Dethiobiotin synthetase from Cyanobacteriota presented a site with two kinds of chemistry side by side. Proline-rich loops and neighboring leucines offered nonpolar surface, edged by exposed backbone groups, while an adjoining helix displayed a glutamine, an aspartate and an arginine close together. A binder had to cover the nonpolar part while accommodating both a negative and a positive charge.

The target sequence was: MDYKTACEFAIAQGLPTGENPDAFLLRLQAGEPPVPGQVTSLLLALSIIAEQSQEQQLLERHLVCALHRLAMESRQAFVQHKQSGLIWPPLLDQDLTRIAIAVGKIFAPQQAIALRPGQ

The starting design, a minibinder of 80 residues, was: MKMSKKDKKKKAKKLGKKIKRDTAYMLDYLVQESKDVIKEAKSPKSGEALREAISEAISVLNTMIKAYEDYKDELEEILN

The two are predicted to dock like this:
Amino acid sequence: MDYKTACEFAIAQGLPTGENPDAFLLRLQAGEPPVPGQVTSLLLALSIIAEQSQEQQLLERHLVCALHRLAMESRQAFVQHKQSGLIWPPLLDQDLTRIAIAVGKIFAPQQAIALRPGQ
Amino acid sequence: MKMSKKDKKKKAKKLGKKIKRDTAYMLDYLVQESKDVIKEAKSPKSGEALREAISEAISVLNTMIKAYEDYKDELEEILN
């Protein structure tokens, strides 16, 4: 998966146009767990974006919007449905944390390096 | 003991669907954790990342064991 494809995938999952009812954010908002392999593919795309955007000072606006929604609105949907009594699959909570951390690495790639002690 | 035959079938069907859904999700998660452990074991770098990958895999396994114990208990309850 190349950078362009990774960005297009992240945008499709976090900023859906309504043509794909199985988009990650739409499923969680409807109270449905991700489809099989969806989180794995999303985390791969986010890692590629983080690795290949290290030298970039600018991110495309739609990508930034999608990343924000994937980190924040997905968690919000999870919490709201759980409070309404929905039982999510075990480990989805952990996957949402992984997604939020991966988005943080895209926005602040120096932060992961700067946290290494004694270097 | 207190549940009708019809109620037991309905509860069993619902539980079976939950177990199938949850098991598929958890198994996929564990496969990814095992890949992380393999990656860090092959890395020539520090053992800190390997320790973290192993610790996370153990945590995932503990979550799965607890869930499977709960599924077993729920199925046993239907048998009563």

All structures and effects on binding described here were computed rather than measured, with each outcome reflecting how favorably a predicted interface was judged. The binder met the site with two helices. Each trial made one or more substitutions in the template, meaning the best design so far, and these were carried forward only if they improved on it.

Trial 1 combined Y29E in the binder's first helix with K45G in a loop, and the design was predicted to bind more tightly. Y29 had lain against target L91, Q94, D95 and R98, hydrogen bonding to the arginine. Glutamate kept the L91 contact and formed a salt bridge with R98, despite sitting near the like charge of D95. Binder D28, E56 and S59 also gained polar links to target G37, R98 and Q94, respectively. Position 45 had no steady contact before or after, but this trial could not apportion the credit. Both substitutions entered the template.

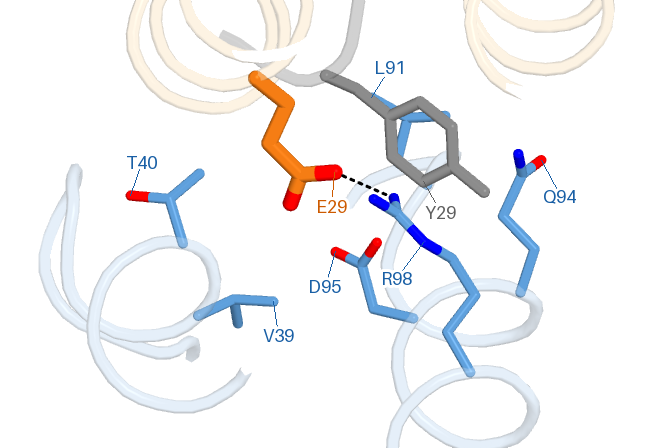
Y29E is shown with the old side chain in gray, the new one in orange and target residues, including L91, D95 and R98, in blue. Here and below, any dashes link polar atoms that lie close in one sampled model; a bond that most other predictions lack is treated as absent in the text.

In trial 2, D28L in the first helix and S59H in the second made predicted binding far weaker. D28 had hydrogen bonded to target T40 and the backbone of G37, and S59 to target Q94. Leucine's side chain cannot form such bonds, and histidine is much bulkier than serine. Either could have mattered, since the complex could no longer be modelled reliably.

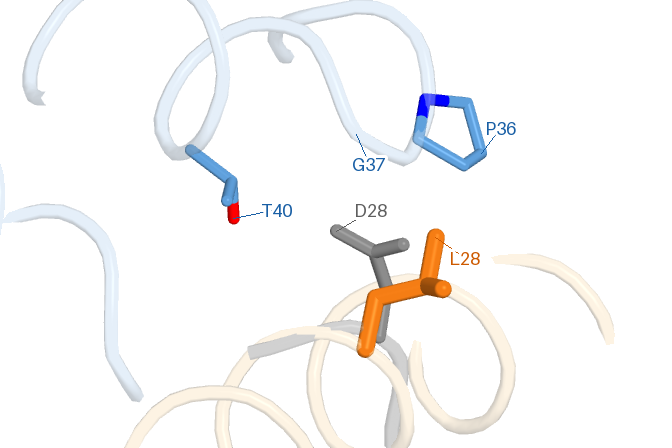
D28L is shown beside target P36, G37 and T40.

Trial 3 introduced Y25W in the first helix, and the variant was predicted to bind more weakly. The tyrosine had nestled among target P34, V39, P89, L91 and L92 while hydrogen bonding to D95, serving both chemistries of the site. No dependable placement emerged for the variant, so a poor fit of the larger ring, which lacks the hydroxyl, remained an inference.

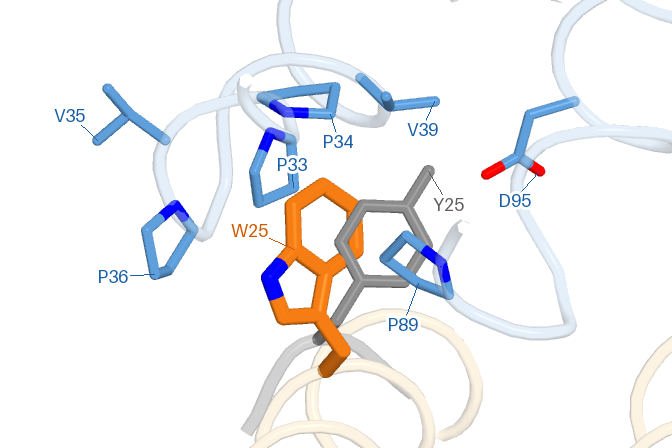
Y25W is shown among target P34, V39, P89 and D95.

A67S, in the second helix, left predicted binding about the same in trial 4. Alanine had rested against target P90, whereas serine only grazed it. This small contact seemed to tolerate loosening, and the template kept alanine.

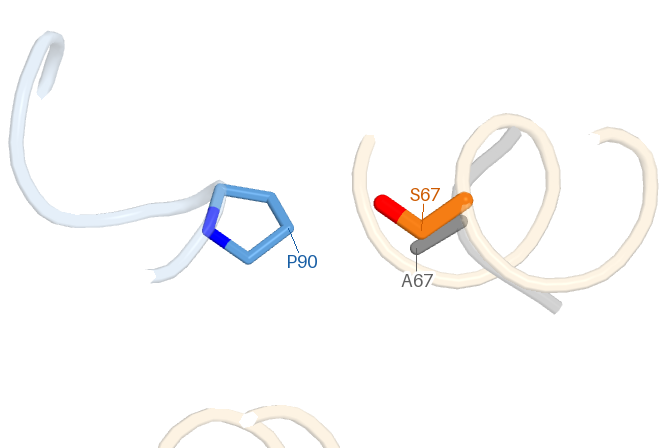
A67S is shown next to target P90.

With T63W in trial 5, the binder was predicted to bind far more weakly. This second-helix threonine had touched target P90 and L91 and hydrogen bonded to Q94. The variant could not be positioned with confidence, but tryptophan plausibly brought too much bulk to a spot suited to a compact side chain with both a methyl and a hydroxyl.

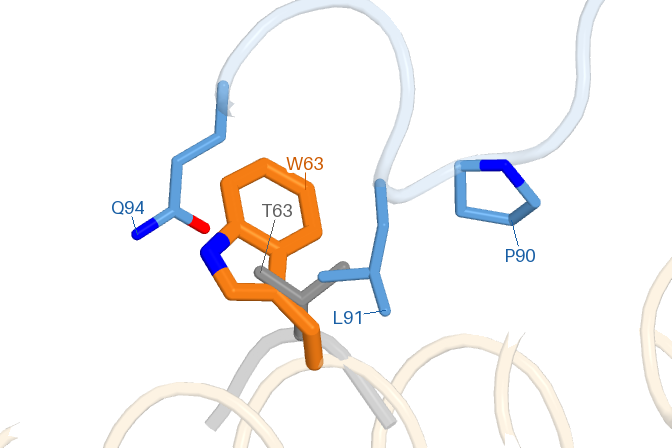
T63W is shown with target P90, L91 and Q94.

Trial 6 reversed a charge with E29K, and predicted binding weakened. Lysine kept the contact with target L91 but exchanged partners, forming a salt bridge with D95 while lying near the positive R98. Binder S59 lost its hydrogen bond to target Q94, and binder R21 and T63 each lost a proline contact. New proline contacts from binder D22 and D28 apparently did not compensate.

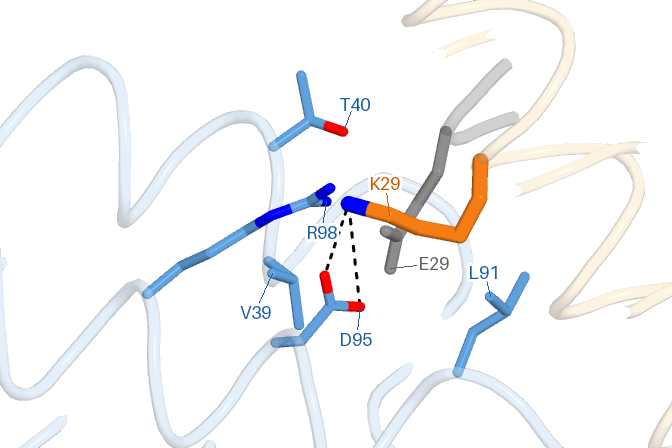
E29K is shown near target L91, D95 and R98.

Trial 7 placed R21Y in the first helix, giving a design predicted to bind far more tightly. Arginine had touched target P89 and hydrogen bonded to the backbone of I87. Tyrosine lay against target P33, P36 and P89 and bonded to the backbone of P34 instead. Aromatic faces pair well with proline rings, so spanning the two loops probably explained the gain. Elsewhere, binder E29 reached target T40, and binder Y25 left target L92. R21Y was carried forward.

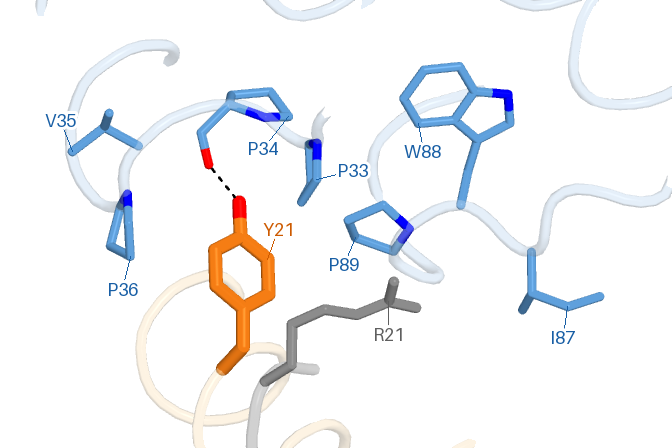
R21Y is shown among target P33, P34, P36, I87 and P89.

The pairing of E33K in the first helix with T63W in trial 8 was predicted to bind far more weakly. Lysine replaced a salt bridge to target R98 with a like-charge encounter. Tryptophan contacted target P90, L91 and Q94 but lacked threonine's hydrogen bond, and binder V60 lost touch with L91. Because T63W alone had already been very costly, the share due to E33K was unclear.

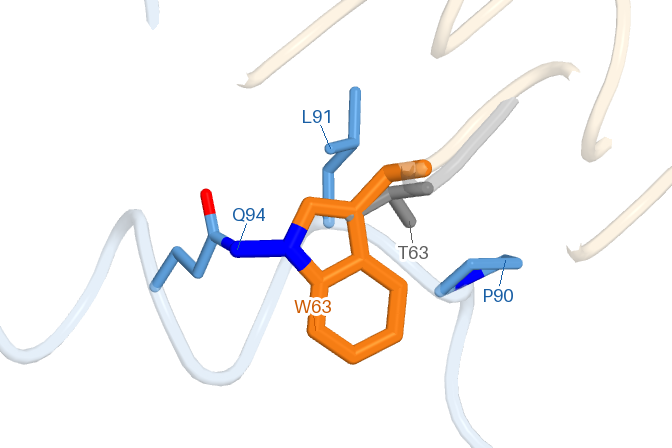
T63W is shown against target P90, L91 and Q94.

Trial 9, V60I in the second helix, made little difference to predicted binding. Both side chains leaned on target L91, and the extra carbon found no new partner. Valine stayed in the template.

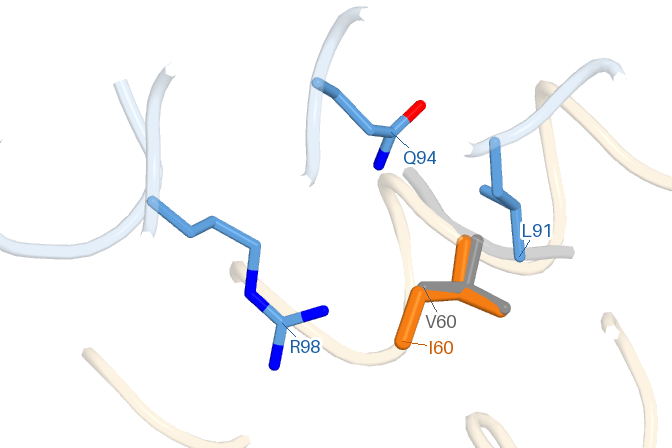
V60I is shown near target L91, Q94 and R98.

Trial 10 joined M26L and E29D in the first helix, and the result was predicted to bind far more weakly. M26 had covered target P90 and L91, while E29 had reached T40, L91 and R98. Both substitutions preserved chemical class but shortened the side chain, which may have put those partners out of reach. Without a trustworthy model of the complex or separate variants, neither could be singled out.

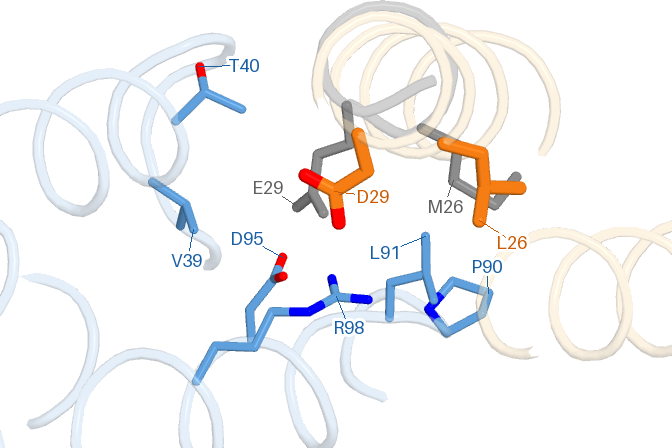
M26L and E29D are shown with target T40, P90, L91, D95 and R98.

Restoring the original residue with E29Y in trial 11 weakened predicted binding. Tyrosine again spread over target L91, Q94, D95 and R98, with a hydrogen bond to R98 in place of the salt bridge. Binder S59 and T63 both lost their hydrogen bonds to target Q94, suggesting that the ring disturbed the second helix's fit. Since G45 remained, this comparison supported a contribution from Y29E in the first trial.

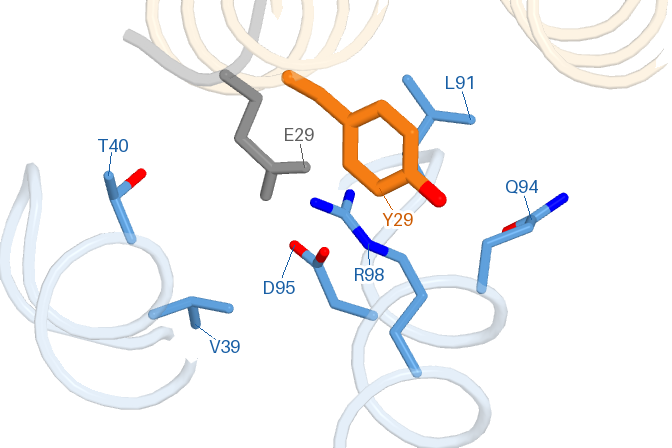
E29Y is shown beside target L91, Q94, D95 and R98.

In trial 12, the Y21I variant was predicted to bind more weakly. Isoleucine merely brushed target P33, giving up the contacts with P36 and P89 and the backbone hydrogen bond to P34. Nonpolar character alone seemed insufficient without tyrosine's reach, flat ring and hydroxyl.

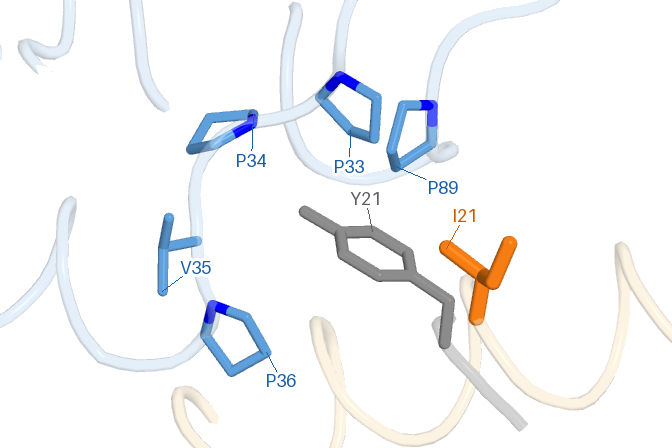
Y21I is shown with target P33, P34, P36 and P89.

Trial 13 made the first-helix substitution K18R, which tightened predicted binding and joined the template. Lysine and arginine both made only glancing contact with target I87 and carried the same charge. The contacts at this position did not explain the improvement.

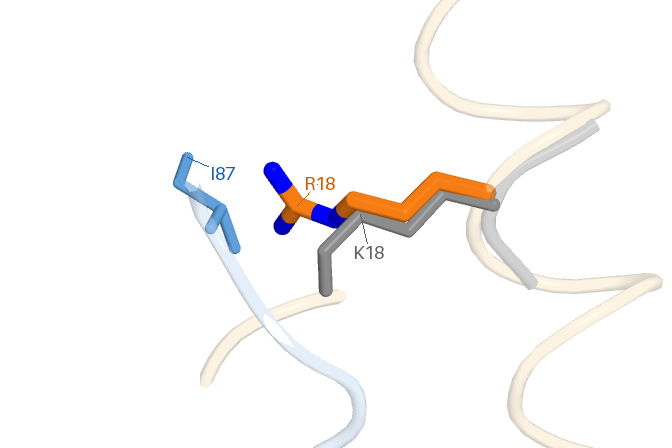
K18R is shown next to target I87.

Y25W returned in trial 14 on the updated template, and the design was predicted to bind far more weakly. Tryptophan retained target P34, V39 and P89 and traded L91 for L92, but made no hydrogen bond to D95. Binder A24 and E29 also lost their respective contacts with target P36 and T40. The larger ring appeared to sacrifice a polar anchor while unsettling its neighbors.

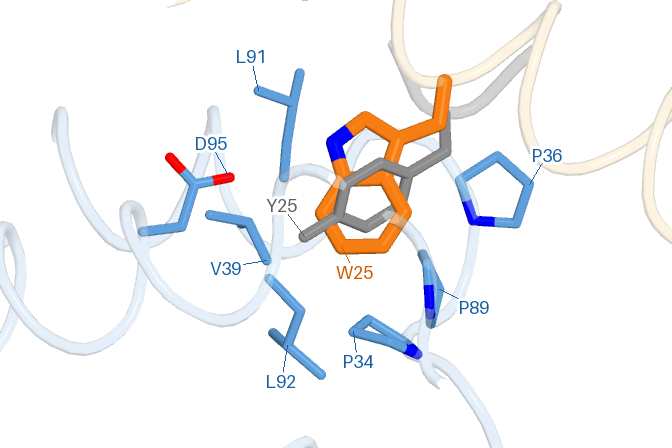
Y25W is shown among target P34, V39, P89, L91, L92 and D95.

Trial 15 combined R18Q with Y25R, and predicted binding fell sharply. R18 had only skimmed target I87, whereas Y25 had sat within the target's nonpolar cluster. Arginine might in principle have paired with target D95, but no reliable bound arrangement was found. Loss of the tyrosine was a plausible cause, although position 18 had also proved able to affect the outcome.

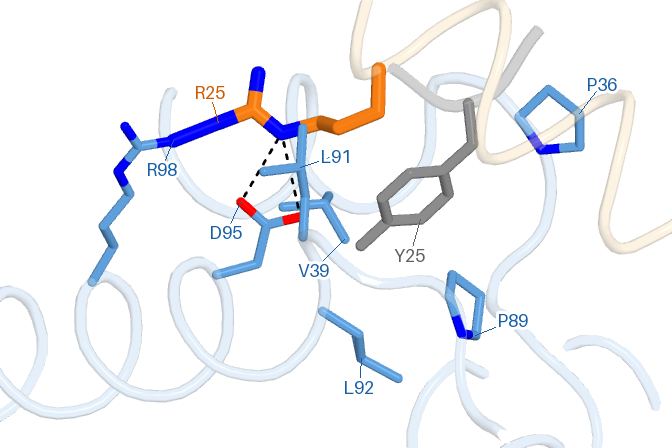
Y25R is shown near target V39, P89, L91 and D95.

After D28E in trial 16, the design was predicted to bind about as tightly as the template. The longer acid kept the hydrogen bond to target T40 and settled against G37 and T40, while binder A24 and E29 lost contact with target P36 and T40. These changes may have cancelled out, and aspartate was retained.

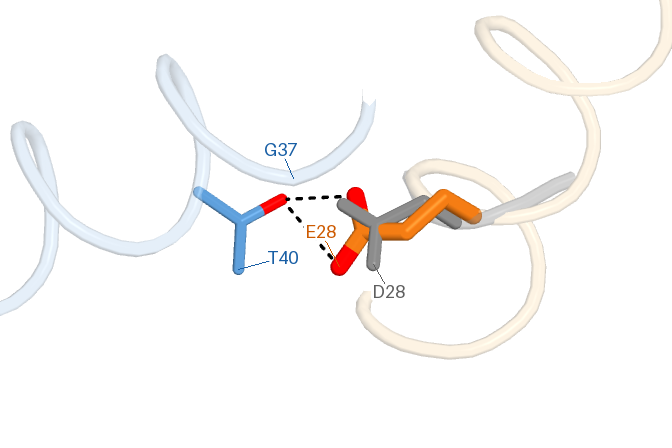
D28E is shown beside target G37 and T40.

Trial 17 repeated Y21I, now alongside binder R18, and this variant too was predicted to bind more weakly. In this template the tyrosine had touched target P33 and P36 and hydrogen bonded to both R27 and the backbone of P34. Isoleucine managed only a faint contact with P33, reinforcing the case for a long aromatic side chain with a polar tip.

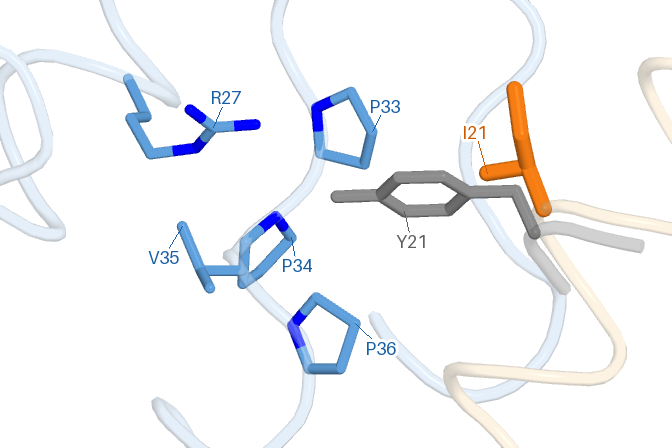
Y21I is shown with target R27, P33, P34 and P36.

Together, R18S and D22N in the first helix weakened predicted binding in trial 18. Serine lost arginine's marginal contact with target I87, while asparagine sat against P90 just as aspartate had. Binder Y21 gained target P89, and binder A24 lost target P36. These modest shifts gave no clear explanation, and the two substitutions were not tested apart.

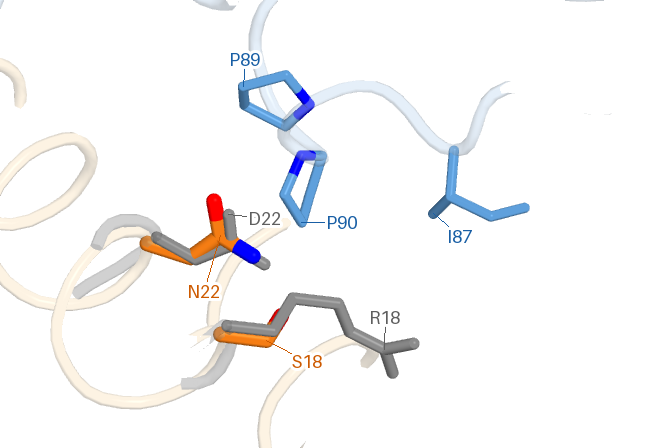
R18S and D22N are shown near target I87, P89 and P90.

Trial 19 introduced E29R, with predicted binding essentially unchanged. Arginine contacted target V39 and L91 and formed a salt bridge with D95, but lay near R98, which lost its salt bridge to binder E33. Binder Y25 exchanged target P34 for L92. Because arginine matched glutamate where lysine had fallen short on an earlier template, charge alone could not account for this position's preferences. The template kept glutamate.

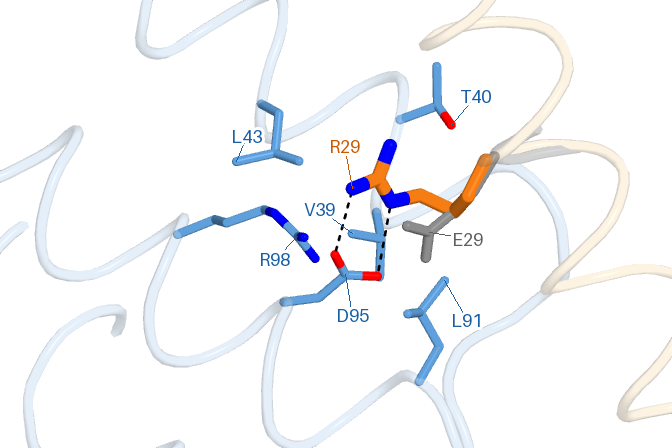
E29R is shown with target V39, L91, D95 and R98.

The best design carried K18R, R21Y, Y29E and K45G. Its interface was modelled with confidence, and it was predicted to bind far more tightly than the starting design.

Its sequence was: MKMSKKDKKKKAKKLGKRIKYDTAYMLDELVQESKDVIKEAKSPGSGEALREAISEAISVLNTMIKAYEDYKDELEEILN

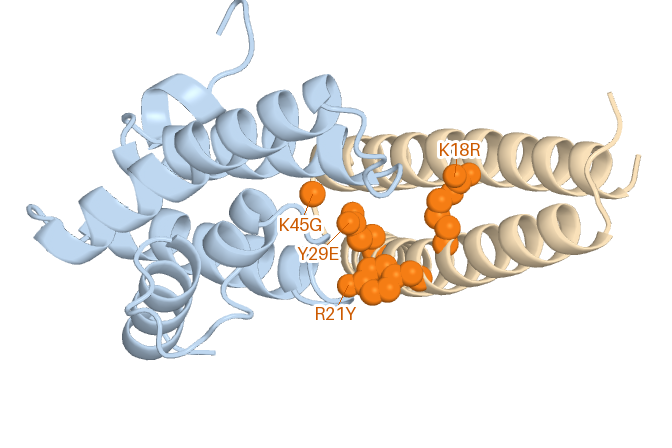
The whole final complex is shown with the target in pale blue, the binder in pale orange and the side chains that differ from the start as orange spheres.

For this target, the predictions favored two tyrosines on the binder's first helix, each combining nonpolar contact with hydrogen bonding. Y21 lay against target P33 and P36 and bonded to R27 and the P34 backbone, while Y25 sat among target P34, V39, P89 and L91 and bonded to D95. Binder position 29 did best with glutamate or arginine, each able to pair with one of the target's neighboring charges. Arginine was preferred to lysine at binder position 18, for reasons the contacts left open.

Around these positions, the favored design met target R98 with binder E29, E33 and E56, target Q94 with the small hydroxyl residues S59 and T63, and target T40 with an acid at position 28. Binder M26, V60, T63 and A67 covered the target's P90 and L91 patch. D28E, V60I and A67S were tolerated without benefit. The predictions argued against tryptophan at binder positions 25 and 63, isoleucine at 21, and lysine or tyrosine at 29. They also disfavored the pairs D28L with S59H, M26L with E29D, R18Q with Y25R, and R18S with D22N, a reminder that even chemically conservative substitutions could be costly together.